Client: The target is a stress-response A/B barrel domain-containing protein from leotiomyceta, possibly just one domain of it: MAIVHIVLFKLKAALSDAEKKEFCDDMLSLKDTCIHPTQNRPYIVSSSGGVDNSPEGAQGGFTHGFVVEFASKEDRDYYVADDPVHQAFVKKNSPRFDDVRVIDYEKGVY

The starting design is a 92-residue minibinder: GENEELFKKFSKELEKVINEGEKKVEKFKKGEISEKEFFEALELNLDGYKDLYKQYKYLPEEYKEKFKKDFIELRNKALEALKVMVETLDNR

Backbone model:
Amino acid sequence: MAIVHIVLFKLKAALSDAEKKEFCDDMLSLKDTCIHPTQNRPYIVSSSGGVDNSPEGAQGGFTHGFVVEFASKEDRDYYVADDPVHQAFVKKNSPRFDDVRVIDYEKGVY
Amino acid sequence: GENEELFKKFSKELEKVINEGEKKVEKFKKGEISEKEFFEALELNLDGYKDLYKQYKYLPEEYKEKFKKDFIELRNKALEALKVMVETLDNR
């Protein structure tokens, strides 16, 4: 069953435009660079994201949103807990954001 | 062509970065370099891996087939290096 992983980042206000671009490039690159441990190929189905432009004011101070899709709970669990590329991304970029919010859902389950 | 030479150049640079990263893992375990220096080495390995993937992804199809085996071997080496570096930080 497909899993949708929604992540919101509150990037630090002091970041330069170049630093924001690097963060976004790093995040979006995970689709290509995260490799399944046994299938030995990329396993992220899709990834997209960008800077918030919601006019409603309900974004809670979060500045950027990303939507990542996995083919299964097992792939999502590997990404979150074990994938060294994802883990290195978090370690490199964690100084650049003040908060992160995550919601995961299984497509078709309400 | 130019794309082939760029891929070879980035491959060579990533191998150098991986080798230096291995040295930094050992030094960090011994307390010989700071956490900041180790984070910089991790960033270089991650950035080099990302750059290599970009260079491979945008190769013309004929060159992708030519370098597929070399790319996969180096990619796997880089993945292992990143895994060791992350584990080293988690065990500090």

How does it sit?

Consultant: The structures and binding effects here are all computed, not measured in a laboratory. The binder engages through helices 2 and 3. On helix 2, F39, L42 and L46 lie along the target's A88, K91 and K92, while Y49 and Y53 cover its D32, T33 and V85. Binder D47, K50 and K57 form salt bridges with target K92, D26 and D32, respectively. On helix 3, R75 and L79 meet the target loop carrying I35 and N40, and D90 pairs with target K91.

Client: Each step changes the binder and is compared with the incumbent, the best design so far. What does D47N do?

Consultant: Predicted affinity is much lower. On helix 2, D47 pairs with target K92 but also sits near the acidic E22 and D26. Asparagine removes the charge behind both attraction and repulsion. The variant cannot be placed reliably, so its contacts offer no explanation.

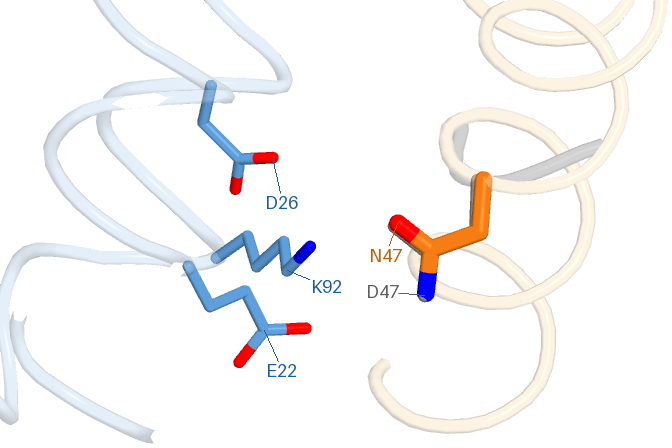
D47N laid onto the starting pose near target E22, D26 and K92, with the old side chain gray, the new one orange and target residues blue. These views use one predicted model apiece and draw its polar contacts as dashes; the discussion ignores those that don't recur across predictions.

Client: And K54Y, further along helix 2?

Consultant: It comes out far behind in the prediction. K54 has no stable contact with the target, yet with tyrosine there the binding arrangement becomes uncertain. The contacts do not account for this.

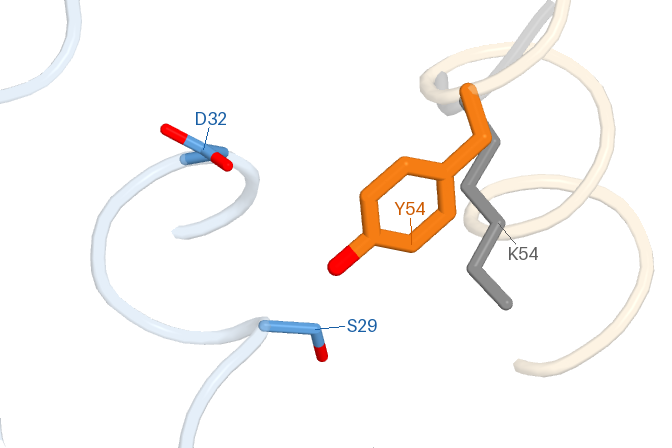
K54Y laid onto the starting pose, with target S29 and D32.

Client: What about D47W?

Consultant: It underperforms badly in silico, with no dependable placement. Tryptophan cannot form the aspartate's salt bridge to target K92, and its large ring may be a poor match for such charged surroundings.

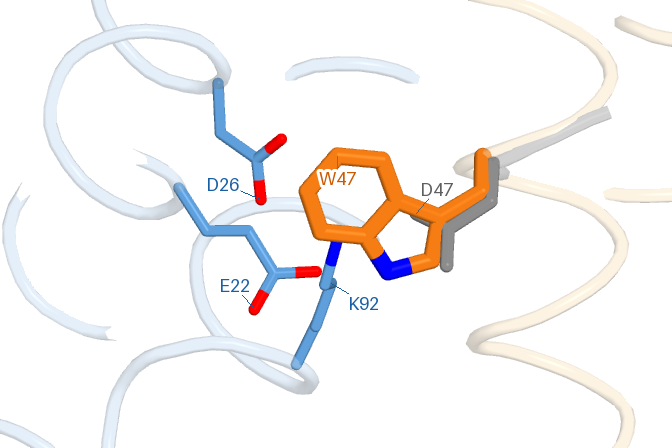
D47W laid onto the starting pose, with target E22, D26 and K92.

Client: How does L46V fare?

Consultant: The modelled interface deteriorates sharply. L46, on helix 2, rests against target A88 and K92, whereas the valine variant finds no clear position. Valine is shorter and less suited to a helix, so lost reach or a less stable helix could be responsible.

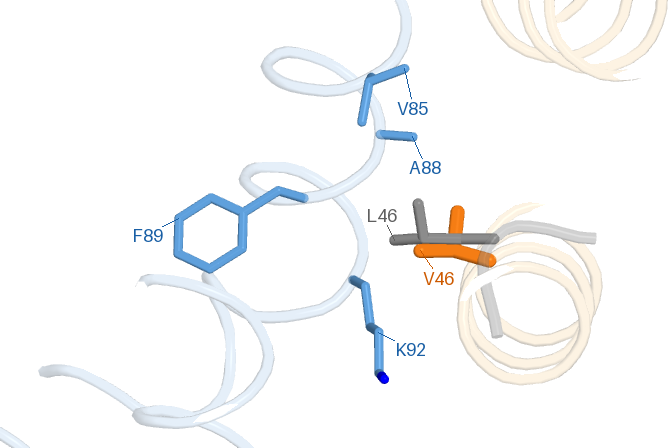
L46V laid onto the starting pose, with target V85, A88, F89 and K92.

Client: And L46F?

Consultant: Predicted binding is improved, and this becomes the incumbent. Phenylalanine keeps the contacts with target A88 and K92 and extends to D26 and F89. Taken with the valine result, that suggests this patch rewards a hydrophobic side chain long enough to reach into it.

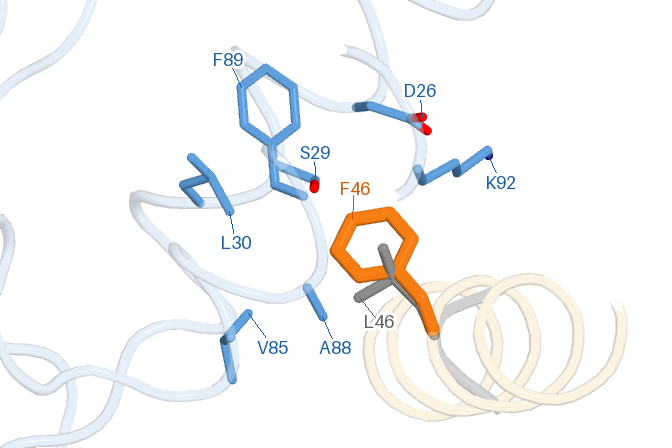
L46F among target D26, A88, F89, K92 and their neighbours.

Client: What happens with F39Q and F46L together?

Consultant: The pair comes out ahead in the prediction and is carried forward. On helix 2, F39 leans against target K91, while Q39 hydrogen-bonds to that residue's backbone. Returning to L46 gives up target D26 and F89. Binder E43 also loses both a salt bridge to target R96 and an unfavorable approach to E22.

The new incumbent differs from the start only by F39Q, so glutamine accounts for the gain over that design. Whether leucine or phenylalanine is better alongside it remains untested.

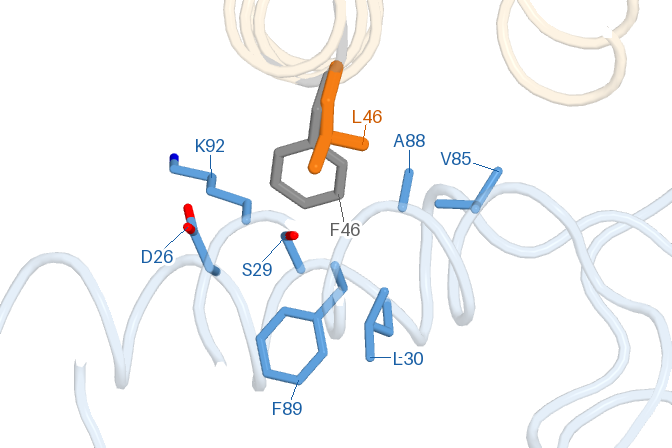
F46L among target D26, A88, F89, K92 and their neighbours.

Client: How about Q39F with D90E?

Consultant: Predicted binding is greatly reduced, and the complex is no longer well defined. Phenylalanine cannot make Q39's hydrogen bond to the target's K91 backbone, while glutamate lengthens the helix 3 side chain that pairs with the same lysine. This step alone cannot separate their effects.

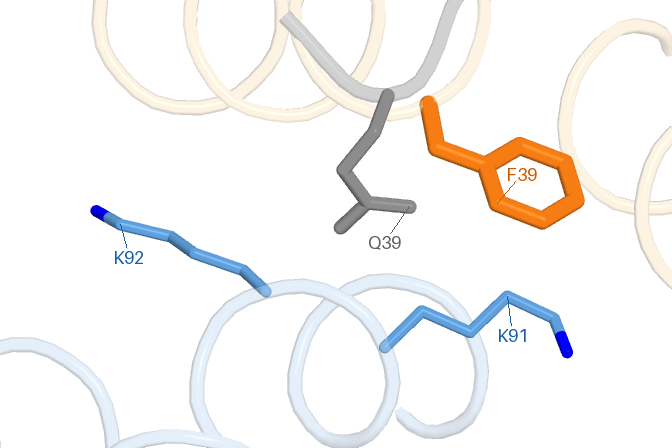
Q39F laid onto the incumbent's pose, with target K91 and K92.

Client: What does R75I do on helix 3?

Consultant: The modelled interface deteriorates severely. R75 lies against target I35 and hydrogen-bonds to the N40 backbone. Isoleucine is shorter and has no side-chain donor, which may be why the variant has no convincing placement.

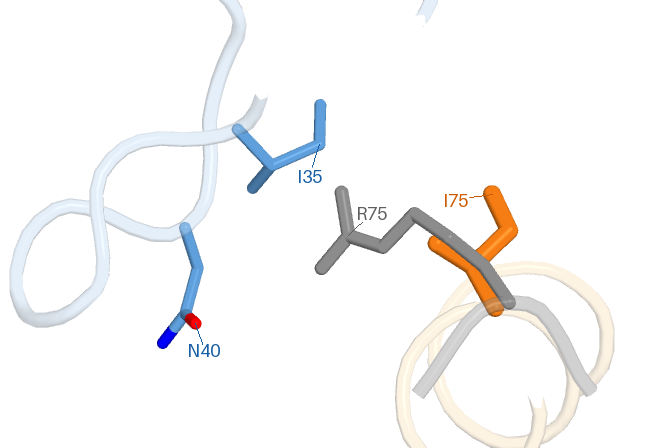
R75I laid onto the incumbent's pose, with target I35 and N40.

Client: And L79V, one turn along?

Consultant: It outperforms the incumbent in silico and replaces it. L79 touches target I35, whereas V79 meets V85. Elsewhere, binder L42 gains contact with target A88, and binder K57 recovers its salt bridge to D32. The smaller side chain may let both helices settle a little differently against the target.

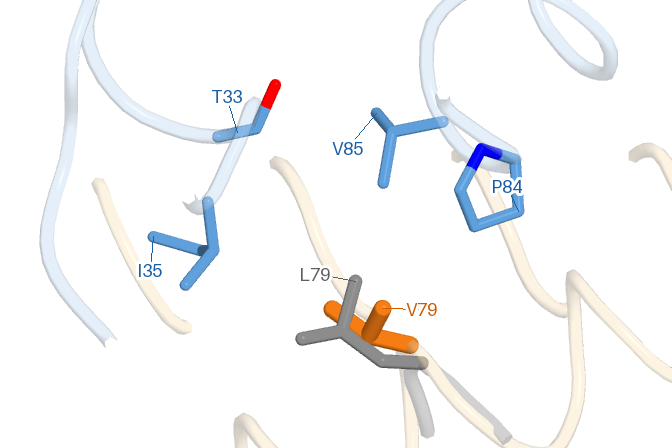
L79V with target T33, I35, P84 and V85.

Client: What about K50T?

Consultant: Predicted binding is essentially unchanged, so the incumbent stays. K50, on helix 2, pairs with target D26 and lies against S29, but is also near the positive K92. Threonine only grazes S29 and T33. Losing an attraction and a repulsion together may roughly cancel out.

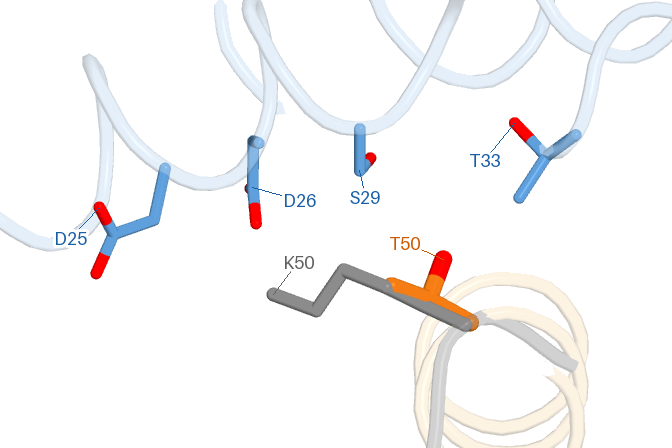
K50T with target D25, D26, S29 and T33.

Client: How does D47N fare on this incumbent?

Consultant: It comes out about level in the prediction and is not kept. N47 hydrogen-bonds to target K92 in place of the salt bridge, and no longer puts a negative charge near E22 and D26. The same change is very costly in the starting design, so perhaps Q39 and V79 make the interface more tolerant.

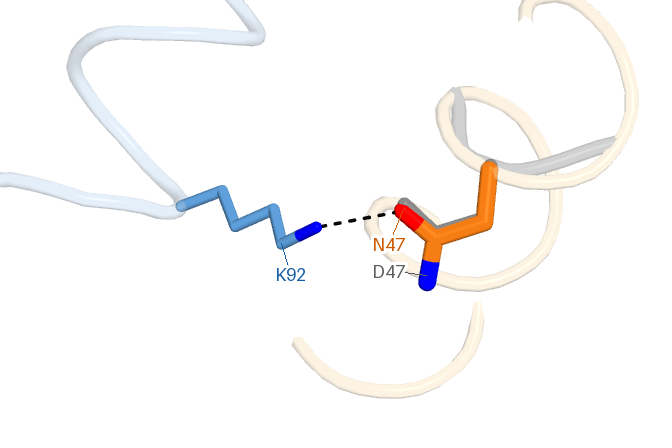
D47N beside target K92.

Client: And Q39F by itself?

Consultant: Predicted affinity is far lower, and the binder's position becomes uncertain. With the change isolated, the glutamine clearly matters, probably because its amide bonds to the target's K91 backbone. An aromatic ring offers no equivalent.

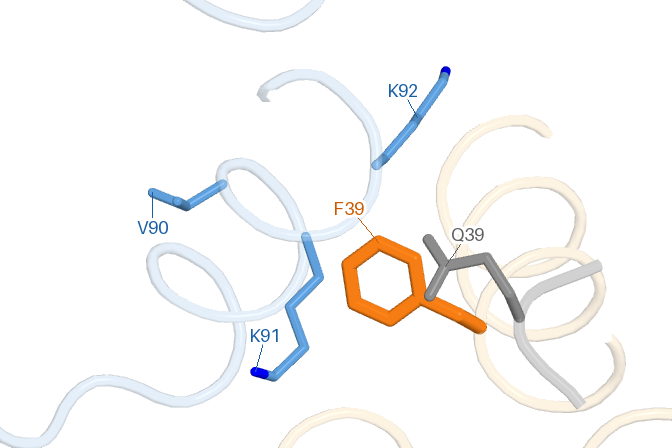
Q39F laid onto the incumbent's pose, with target V90, K91 and K92.

Client: What does L6E do?

Consultant: The modelled interface is about as good as before, and L6 stays. The position is on helix 1, where neither leucine nor glutamate makes lasting contact with the target.

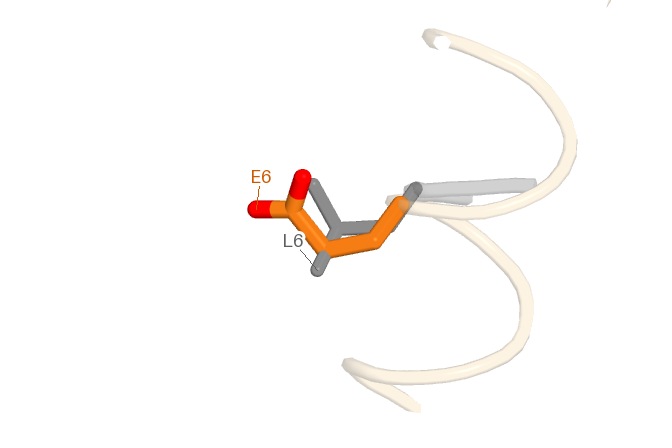
L6E, with no target residue near enough to draw.

Client: What about K54Y on this incumbent?

Consultant: Predicted affinity is much the same, so it is not adopted. K54 has no regular partner, while tyrosine brushes target S29, and binder K57 loses its salt bridge to D32. The contacts leave unclear why the starting design reacts so differently, but a change's effect evidently depends on the sequence around it.

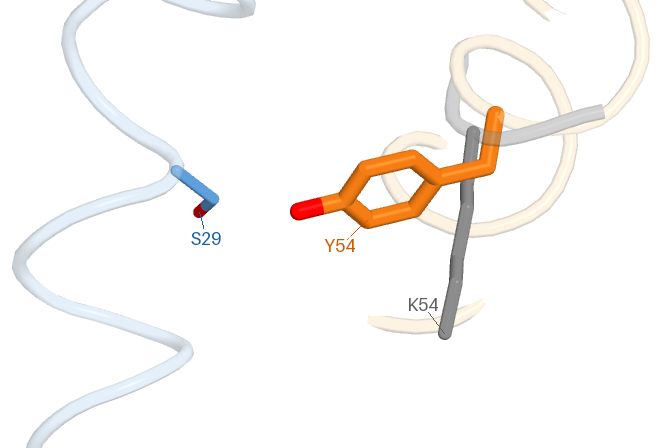
K54Y beside target S29.

Client: And N76D?

Consultant: It performs on a par in silico, leaving the incumbent in place. Both side chains at this helix 3 position only skim target N40, so the added charge probably has little to act on.

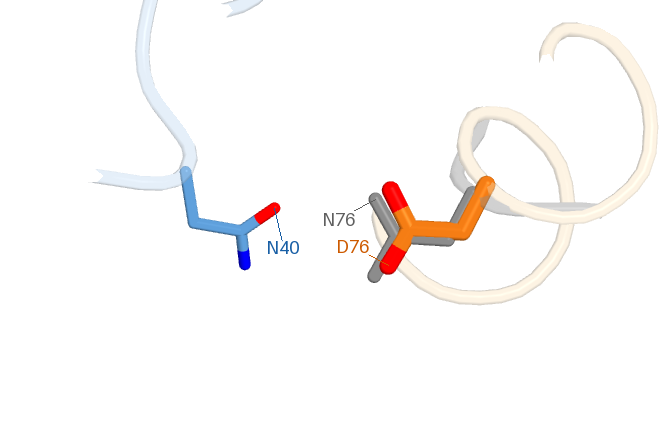
N76D beside target N40.

Client: How does R75L fare?

Consultant: It falls far behind in the prediction, without a trustworthy bound arrangement. In this incumbent, R75 lies against target I35 and N40 and hydrogen-bonds to both the backbone and side chain of N40. Leucine suits a helix well yet fares like isoleucine, which points to arginine's reach and hydrogen bonding as the missing features.

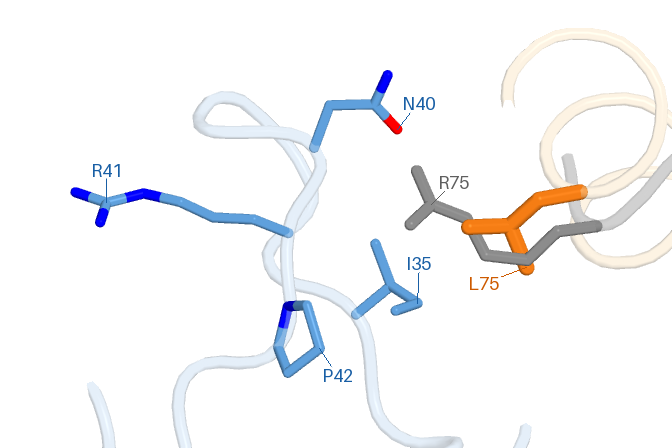
R75L laid onto the incumbent's pose, with target I35, N40, R41 and P42.

Client: What about D90A?

Consultant: Predicted binding is about unchanged, and D90 is retained. Alanine gives up the salt bridge to target K91, and binder V86 also loses contact with that lysine. Salt bridges exposed to water often contribute little overall, which may apply here.

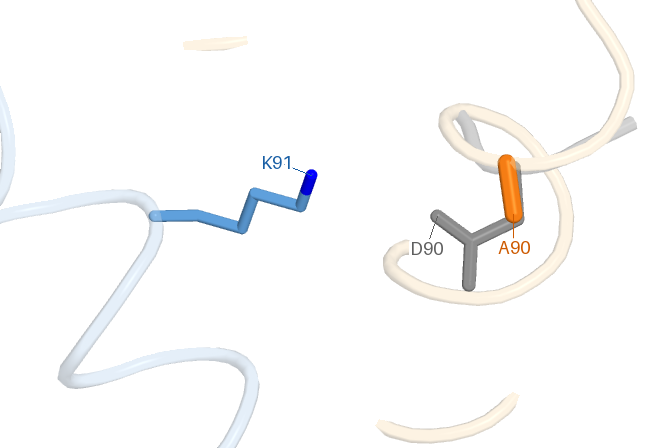
D90A beside target K91.

Client: Which design is best overall?

Consultant: The one carrying F39Q and L79V, whose predicted binding is far better than the starting design's and whose interface is modelled with confidence: GENEELFKKFSKELEKVINEGEKKVEKFKKGEISEKEFQEALELNLDGYKDLYKQYKYLPEEYKEKFKKDFIELRNKAVEALKVMVETLDNR

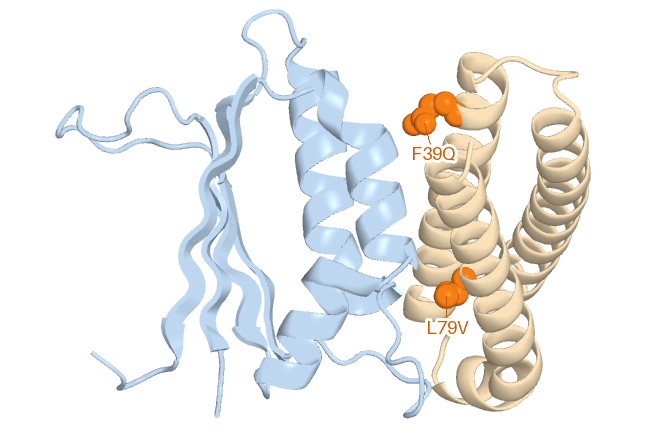
The whole final complex, with the target pale blue, the binder pale orange and the changed side chains, Q39 and V79, as orange spheres.

Client: So what does this target want from a binder?

Consultant: The predictions favor hydrophobic contact flanked by hydrogen bonds to the target's backbone. Binder position 39 does best with glutamine, reaching the backbone of target K91, and position 75 with arginine, reaching the loop at I35 and N40. Binder position 46 suits leucine or phenylalanine against target A88 and K92, and position 79 prefers valine to leucine, meeting target V85. Binder Y49 and Y53 cover the area around target T33, though no step tests them.

The salt bridges from binder D47, K50 and D90 each look dispensable in the final design, but removing them together is untested. The predictions argue against phenylalanine at 39, leucine or isoleucine at 75 and, at least in the starting design, valine at 46 or tryptophan at 47. D47N and K54Y warrant caution too, since they bring no predicted gain in the final design and a large predicted loss in the starting one.